User: My target is Protein yippee-like: QPRLTRGATFRSYLPRCHRTYSCVHCRAHLAKHDELISKSFQGSHGRAYLFNSVVNVGCGPAEQRLLLTGLHSVADIFCESCKTTLGWKYEQAFETSQKYKEGKYIIEMSHMVKDNGWD
My starting antibody Fv is: VH: EVQLVESGAEVKKPGSSVKVSCKASGDDSDLPDLSWVRQAPGQGLEWMGGIFTPLDTTNYAQKFQGRVTITADESTSTAYMELSSLRSEDTAVYYCARRPIDTPVTSDTAELEVVWGQGTTVTVSS VL: QSALTQPASVSGSLGQSVTISCTGSSSDPRLLKIISWYQQHPGKAPNLMIYDTFRISGVSNRFSGSKSGNTASLTISGLQAEDEADYYCSSRQDPAVYVFGGGTKLTVL

Structure prediction before any mutation:
Amino acid sequence: QPRLTRGATFRSYLPRCHRTYSCVHCRAHLAKHDELISKSFQGSHGRAYLFNSVVNVGCGPAEQRLLLTGLHSVADIFCESCKTTLGWKYEQAFETSQKYKEGKYIIEMSHMVKDNGWD
Amino acid sequence: EVQLVESGAEVKKPGSSVKVSCKASGDDSDLPDLSWVRQAPGQGLEWMGGIFTPLDTTNYAQKFQGRVTITADESTSTAYMELSSLRSEDTAVYYCARRPIDTPVTSDTAELEVVWGQGTTVTVSS
Amino acid sequence: QSALTQPASVSGSLGQSVTISCTGSSSDPRLLKIISWYQQHPGKAPNLMIYDTFRISGVSNRFSGSKSGNTASLTISGLQAEDEADYYCSSRQDPAVYVFGGGTKLTVL
Repeated sequence: QPRLTRGATFRSYLPRCHRTYSCVHCRAHLAKHDELISKSFQGSHGRAYLFNSVVNVGCGPAEQRLLLTGLHSVADIFCESCKTTLGWKYEQAFETSQKYKEGKYIIEMSHMVKDNGWD
Repeated sequence: EVQLVESGAEVKKPGSSVKVSCKASGDDSDLPDLSWVRQAPGQGLEWMGGIFTPLDTTNYAQKFQGRVTITADESTSTAYMELSSLRSEDTAVYYCARRPIDTPVTSDTAELEVVWGQGTTVTVSS
Repeated sequence: QSALTQPASVSGSLGQSVTISCTGSSSDPRLLKIISWYQQHPGKAPNLMIYDTFRISGVSNRFSGSKSGNTASLTISGLQAEDEADYYCSSRQDPAVYVFGGGTKLTVL
């Protein structure tokens, strides 16, 4: 999958499968690997991934929460299909250096499985 | 579990350079906030610099600015620290250390794993 | 000299309590924004004990951190022989710049 497609240079379809992550409980699709920003986060249940965007995810109310990098406004997130807890969404970071996270989603590794396109 | 394995001990002459590697291994072995810290014999810990990948930035302690270069190769999960114009005072153990970017804290505890390499002894002698 | 000042050594008897101080420069308030404490035994890499005022999960509750004004403190109660080590405070500044204090050698008598 060319990022921002390569129109003029290709004449044939390139067969591609999106590498995806799905909910561990109900297998609803949650995120594409192409939207992964970082694997270097930590949640309450182990390693967590930061995604630029997600699908089939609902958000709870935003609350202030102290994280390793300081105070943030975050909302817990859950699988819209089965309601299992997934992680959190950053709504606001109060330190300038942390604002790159705003609008982004944390999903804990324990709550997802690799689904399509993986070898 | 992420582990950091550093390259082996080095003996160098004054005026030369040394390049120490730090390879992350284990599941999902990226290098989000990786620091280099040294400790001369009988002395304290001294932060040299590090990489913070979310902002694509590299920072150096002022003492080492101009002599240290820190880089990373994400494809091999390996970071490098190169220190040039070596002097006898640079004899030390050189550590890499990796931190996660964020974790929740509770009212009195934090779930935070900082992983250190085993240390690389660099000896600078004539 | 480090911008974070620690006493060079402290001592205490088995079962007693000791406090190790870490004082920043009043001219740079960023130094005490986030302070961590590391324990280091000879020949080993440092081990993170306290993040700001929060104890790292798995660390004995005999270790506690506090912060007041321009000084952070590590208190170790119920001293045991294995507490004999070097202790460092460390500041994290935005975005990811670190400073270590000079270190404190704790001797358990």
How does it sit?

Model: Heavy-chain CDR3 lies between the target loops around Ser40 and Leu68, pairing backbones with both. Heavy-chain CDR1 meets Ser40 and Arg47, while the light chain touches Leu66, Leu68 and Glu95. Binder residues carry H: or L:, target residues have no prefix, and each chain is numbered sequentially. All structures and effects here are computed predictions, with nothing measured in a lab.

User: What does H:Pro104Tyr do?

Model: Its predicted effect is neutral. Tyrosine keeps this CDR3 position against Gly43 and Trp88, adding Arg65 contact and a backbone hydrogen bond with Gln42. H:Thr103 loses its bond to Leu68, perhaps offsetting that. The start remains the template, meaning the best design so far.

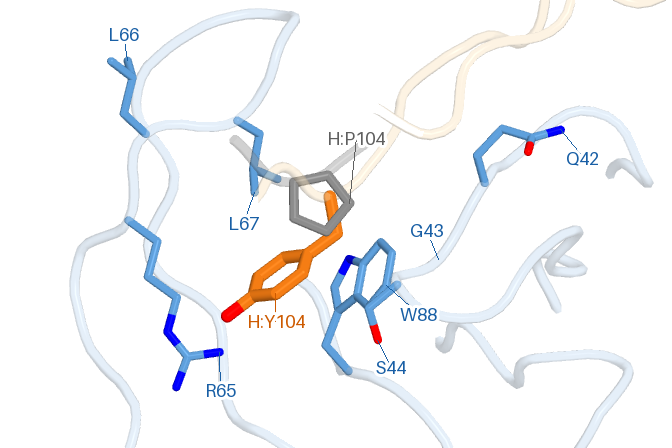
H:Pro104Tyr is shown near Gln42, Arg65 and Trp88, with the old side chain gray, the new orange and target residues blue. Here and below, any dashes link polar atoms that lie close in one sampled model; the text goes by what most predictions agree on, which may be fewer bonds.

User: And H:Arg98His?

Model: This is also predicted to be neutral and is not kept. Histidine hydrogen-bonds to Ser40, which arginine only grazes, without evident benefit.

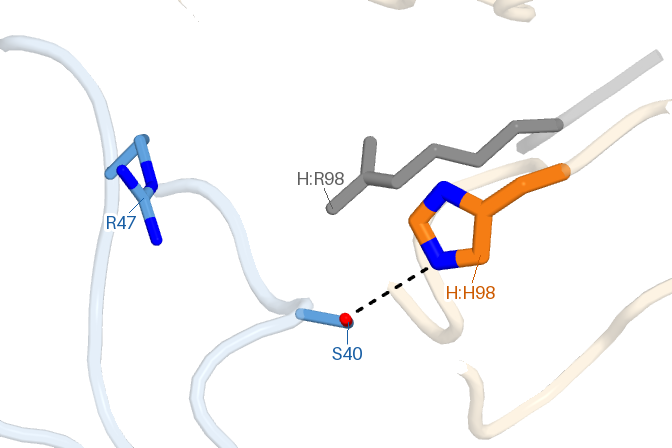
H:Arg98His appears with Ser40 and Arg47.

User: What about H:Asp102Arg?

Model: The predicted effect is negative. Aspartate nestles against Phe41 and Leu67, hydrogen-bonds to Thr69 and Tyr90, and forms a salt bridge with Lys101. The variant cannot be placed reliably, but a long, positive side chain probably suits this site poorly.

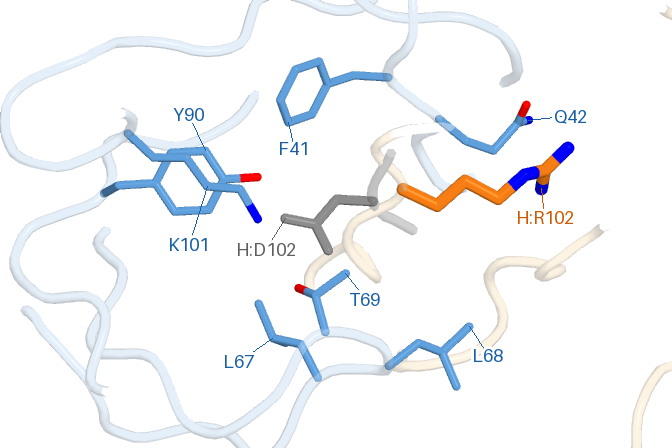
H:Asp102Arg appears with Thr69, Tyr90 and Lys101.

User: H:Asp28Trp with H:Ile101Ser?

Model: Together they have a negative predicted effect. In the template, H:Asp28 contacts Lys39 and Arg47 and bonds to Tyr49, while H:Ile101 rests against Ser40 and Phe41. The new arrangement is uncertain, and either mutation could be responsible.

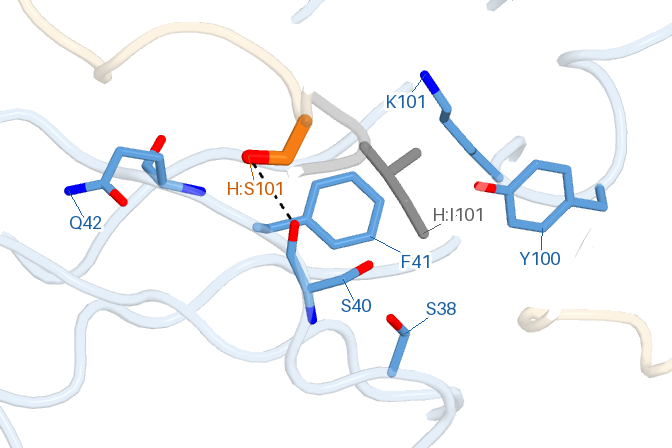
H:Ile101Ser is shown with Ser40 and Phe41.

User: How does H:Asp30Tyr fare?

Model: The prediction is negative. This CDR1 aspartate hydrogen-bonds to Ser40. An aromatic ring may be too bulky there, though no dependable structure confirms it.

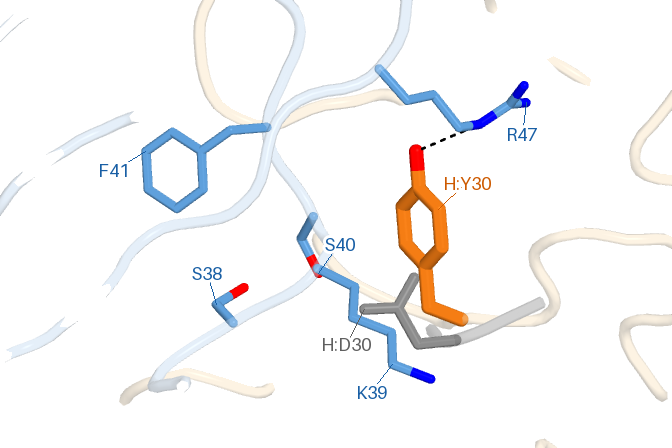
H:Asp30Tyr is drawn with Ser38, Lys39 and Ser40.

User: H:Ile101Met plus H:Asp102Val?

Model: Their predicted effect is negative, with the binder's placement unresolved. Valine cannot reproduce aspartate's side-chain bonds to Thr69, Tyr90 and Lys101, a plausible cause, but methionine could also disturb packing on Phe41.

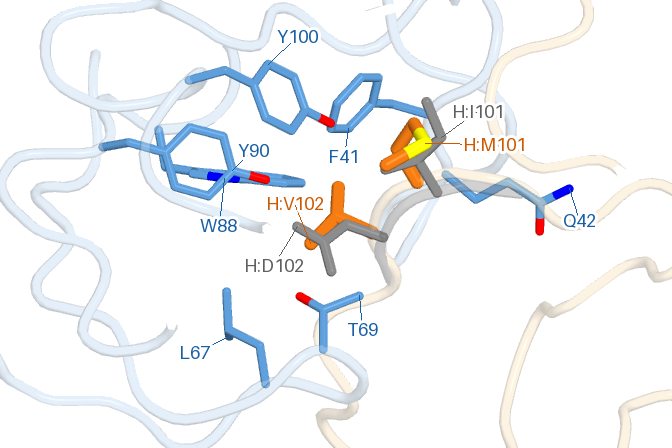
H:Ile101Met and H:Asp102Val appear with Phe41, Thr69 and Tyr90.

User: H:Ile101Leu plus H:Val105Ile?

Model: The predicted effect is positive, and both enter the template. Leucine preserves the Ser40 backbone bond and Phe41 packing. H:Ile105 trades valine's backbone bond and packing with Leu66 for contact with Leu67 and Leu68, while H:Asp102 gains a bond to the Leu68 backbone. A better hydrophobic fit seems plausible, though neither mutation can be credited alone.

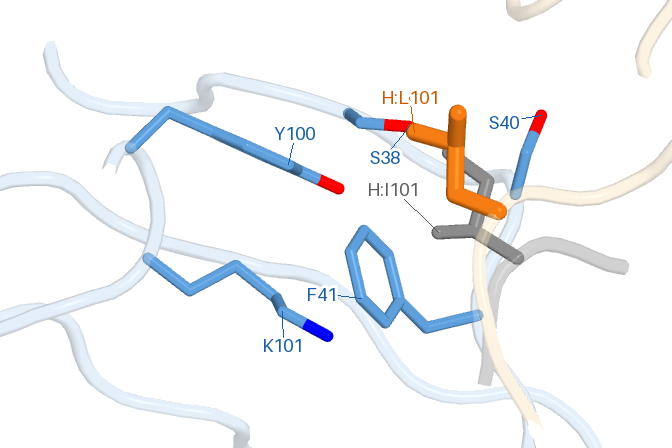
H:Ile101Leu is shown with Ser40, Phe41 and Tyr100.

User: What happens with H:Asp30Gln?

Model: It has a positive predicted effect and is carried forward. Glutamine keeps the Ser40 hydrogen bond and adds bonds to Ser38 and the Lys39 backbone. Its extra length probably lets a slender polar side chain reach more of this loop.

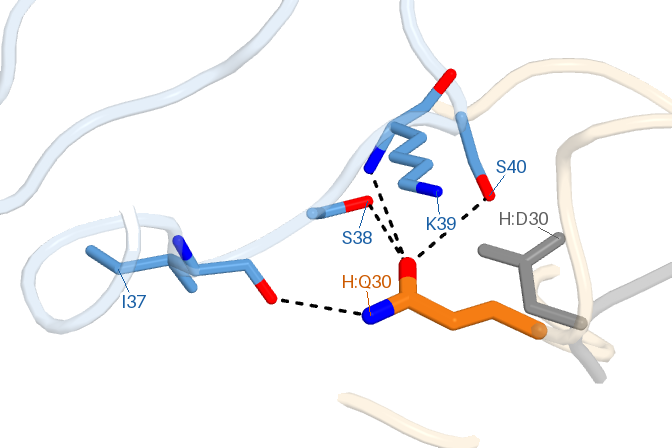
H:Asp30Gln appears with Ser38, Lys39 and Ser40.

User: And H:Thr103Gly?

Model: The predicted effect is strongly positive, so glycine joins the template. Threonine's packing on Gln42 and Leu68 disappears, but the backbone bond with Leu68 survives. H:Pro104 shifts its contact from Trp88 to Gln42, and H:Ile105 regains the Leu68 contact lost in the previous trial. Glycine's small size and backbone freedom may let its neighbors settle better.

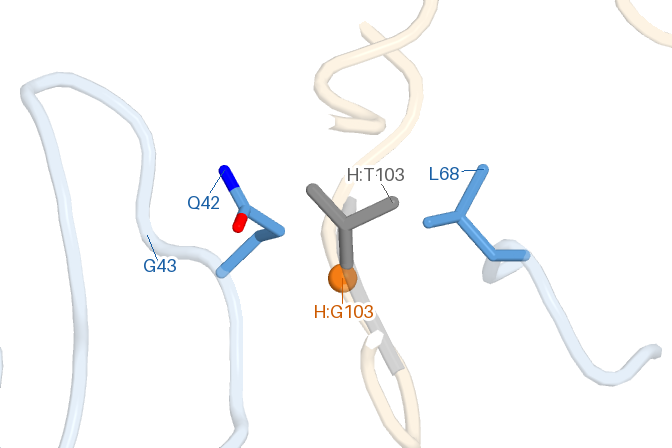
H:Thr103Gly is drawn with Gln42, Gly43 and Leu68.

User: H:Pro100Asp with L:Arg92Tyr?

Model: The pair is predicted to be neutral, leaving the template unchanged. Aspartate keeps proline's Gln42 contact, adding a hydrogen bond there and a salt bridge with Arg47. However, H:Asp27 loses its own Arg47 bridge, suggesting an even trade. The tyrosine merely brushes Gln98.

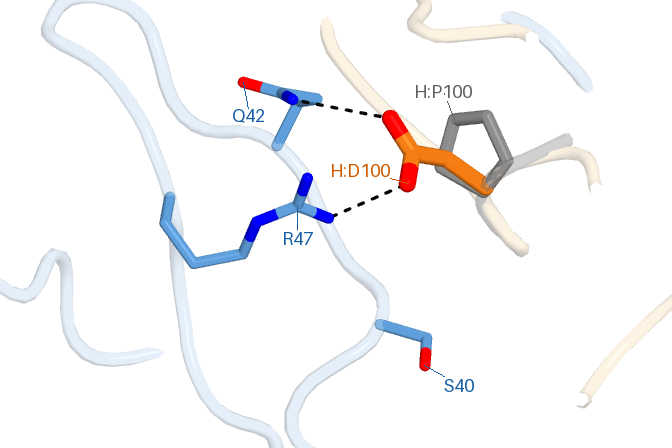
H:Pro100Asp is shown with Gln42 and Arg47.

User: And L:Arg92Tyr alone?

Model: Again the prediction is neutral. This light-chain CDR3 arginine has no lasting target contact, and tyrosine only skims Thr69 and Gln98, probably too lightly to matter.

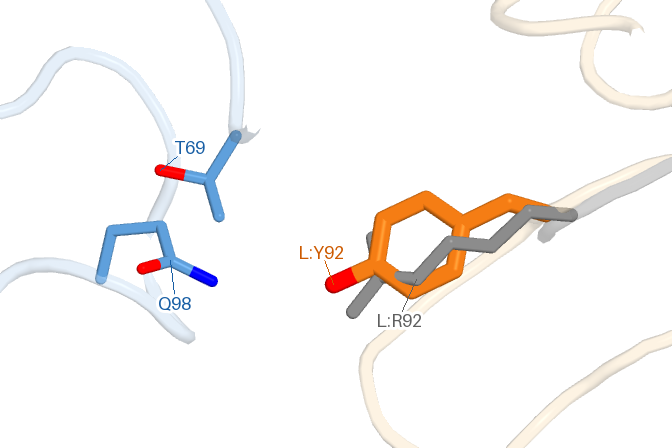
L:Arg92Tyr appears with Thr69 and Gln98.

User: H:Pro100Asp with H:Leu101Pro?

Model: Here the predicted effect is negative. H:Asp100 again engages Gln42 and Arg47. H:Pro101 still touches Ser40 and Phe41, but leucine's backbone bond with Ser40 is gone. Proline, rigid and lacking an amide hydrogen, is the likelier cause, since the earlier pair containing H:Pro100Asp is neutral.

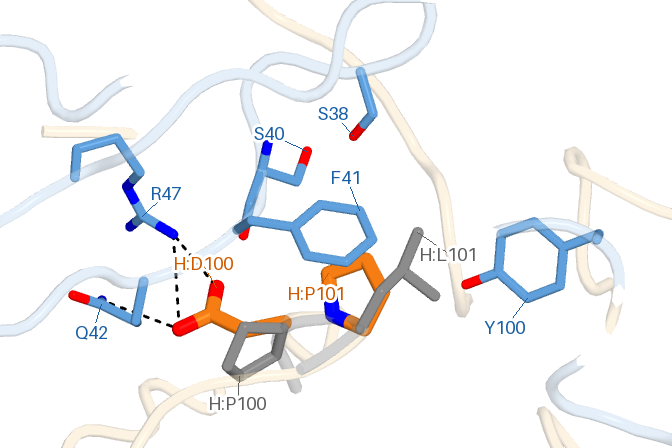
H:Pro100Asp and H:Leu101Pro are drawn with Ser40, Phe41, Gln42 and Arg47.

User: What about H:Asp102Leu and L:Asp94Lys?

Model: Their predicted effect is strongly negative. Leucine lies against Leu68 and Thr69 but loses aspartate's polar network, including Tyr90 and Lys101. Backbone pairing also shifts, with H:Gly103 switching from Leu68 to Gln42. Neither L:Asp94 in this template nor its replacement holds a steady contact, so the heavy-chain mutation is the main suspect, though it is not isolated.

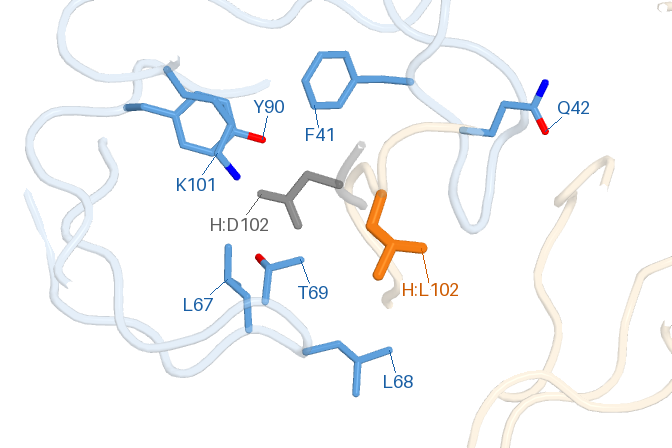
H:Asp102Leu is shown with Leu68, Thr69, Tyr90 and Lys101.

User: H:Ala110Tyr with L:Phe54Arg?

Model: This trial comes out negative in the prediction. Tyrosine packs against Leu68, which alanine scarcely reaches, but arginine in light-chain CDR2 gives up phenylalanine's contact with Leu66. That hydrophobic loss may outweigh the gain, although the mutations cannot be separated.

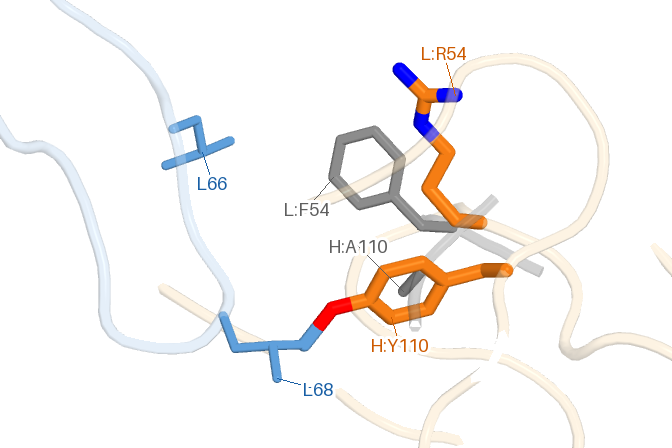
H:Ala110Tyr and L:Phe54Arg appear with Leu66 and Leu68.

User: How about H:Gln30Glu?

Model: The predicted effect is neutral, so glutamine stays. Glutamate likewise bonds to Ser38, Ser40 and the Lys39 backbone, suggesting that reach and hydrogen bonding matter more here than charge.

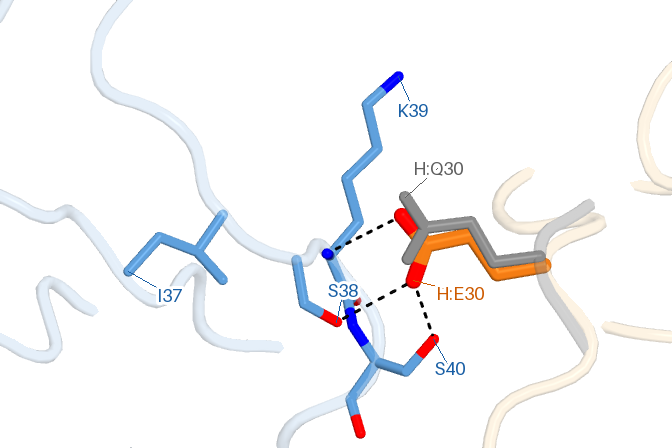
H:Gln30Glu is drawn with Ser38, Lys39 and Ser40.

User: And H:Leu112Gln?

Model: A negative effect is predicted. This CDR3 position exchanges packing on Leu68 for a backbone bond to Gln42, and H:Ile105 also leaves Leu68. New bonds from H:Asp108 to Ser44 and His45 apparently fail to compensate for the lost hydrophobic cover.

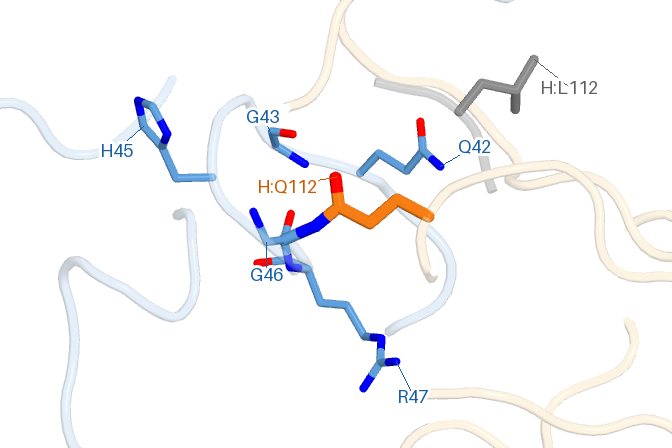
H:Leu112Gln is shown near Gln42 and His45, with the old binder overlaid on the new pose.

User: Which design ranks best overall?

Model: The one carrying H:Asp30Gln, H:Ile101Leu, H:Thr103Gly and H:Val105Ile, whose combined predicted effect is strongly positive relative to the start. Its sequence is: VH: EVQLVESGAEVKKPGSSVKVSCKASGDDSQLPDLSWVRQAPGQGLEWMGGIFTPLDTTNYAQKFQGRVTITADESTSTAYMELSSLRSEDTAVYYCARRPLDGPITSDTAELEVVWGQGTTVTVSS VL: QSALTQPASVSGSLGQSVTISCTGSSSDPRLLKIISWYQQHPGKAPNLMIYDTFRISGVSNRFSGSKSGNTASLTISGLQAEDEADYYCSSRQDPAVYVFGGGTKLTVL

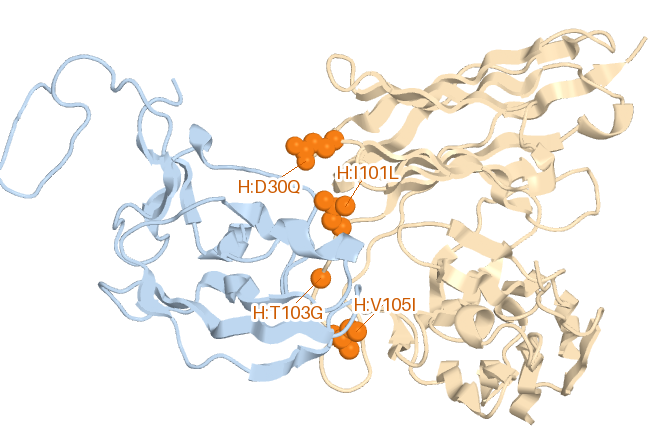
The whole final complex shows the target in pale blue, the binder in pale orange and side chains that differ from the start as orange spheres.

User: What does this target want from a binder?

Model: The predictions favor a heavy-chain CDR3 that pairs backbones with Ser40, Gln42 and Leu68. At its center they favor the short, acidic H:Asp102, engaging Thr69, Tyr90 and Lys101, followed by the tiny H:Gly103. Hydrophobic side chains surround these: H:Leu101 on Phe41, and H:Ile105, H:Leu112 and L:Phe54 over the stretch from Leu66 to Leu68. At heavy-chain position 30, glutamine or glutamate has the reach to bond with both Ser38 and Ser40.

They argue against replacing H:Asp102, putting tyrosine at heavy-chain position 30, or making H:Leu112 polar. Less directly, paired mutations caution against proline in place of H:Leu101 and arginine in place of L:Phe54. Extra contacts alone often bring no predicted gain, particularly when they displace existing ones.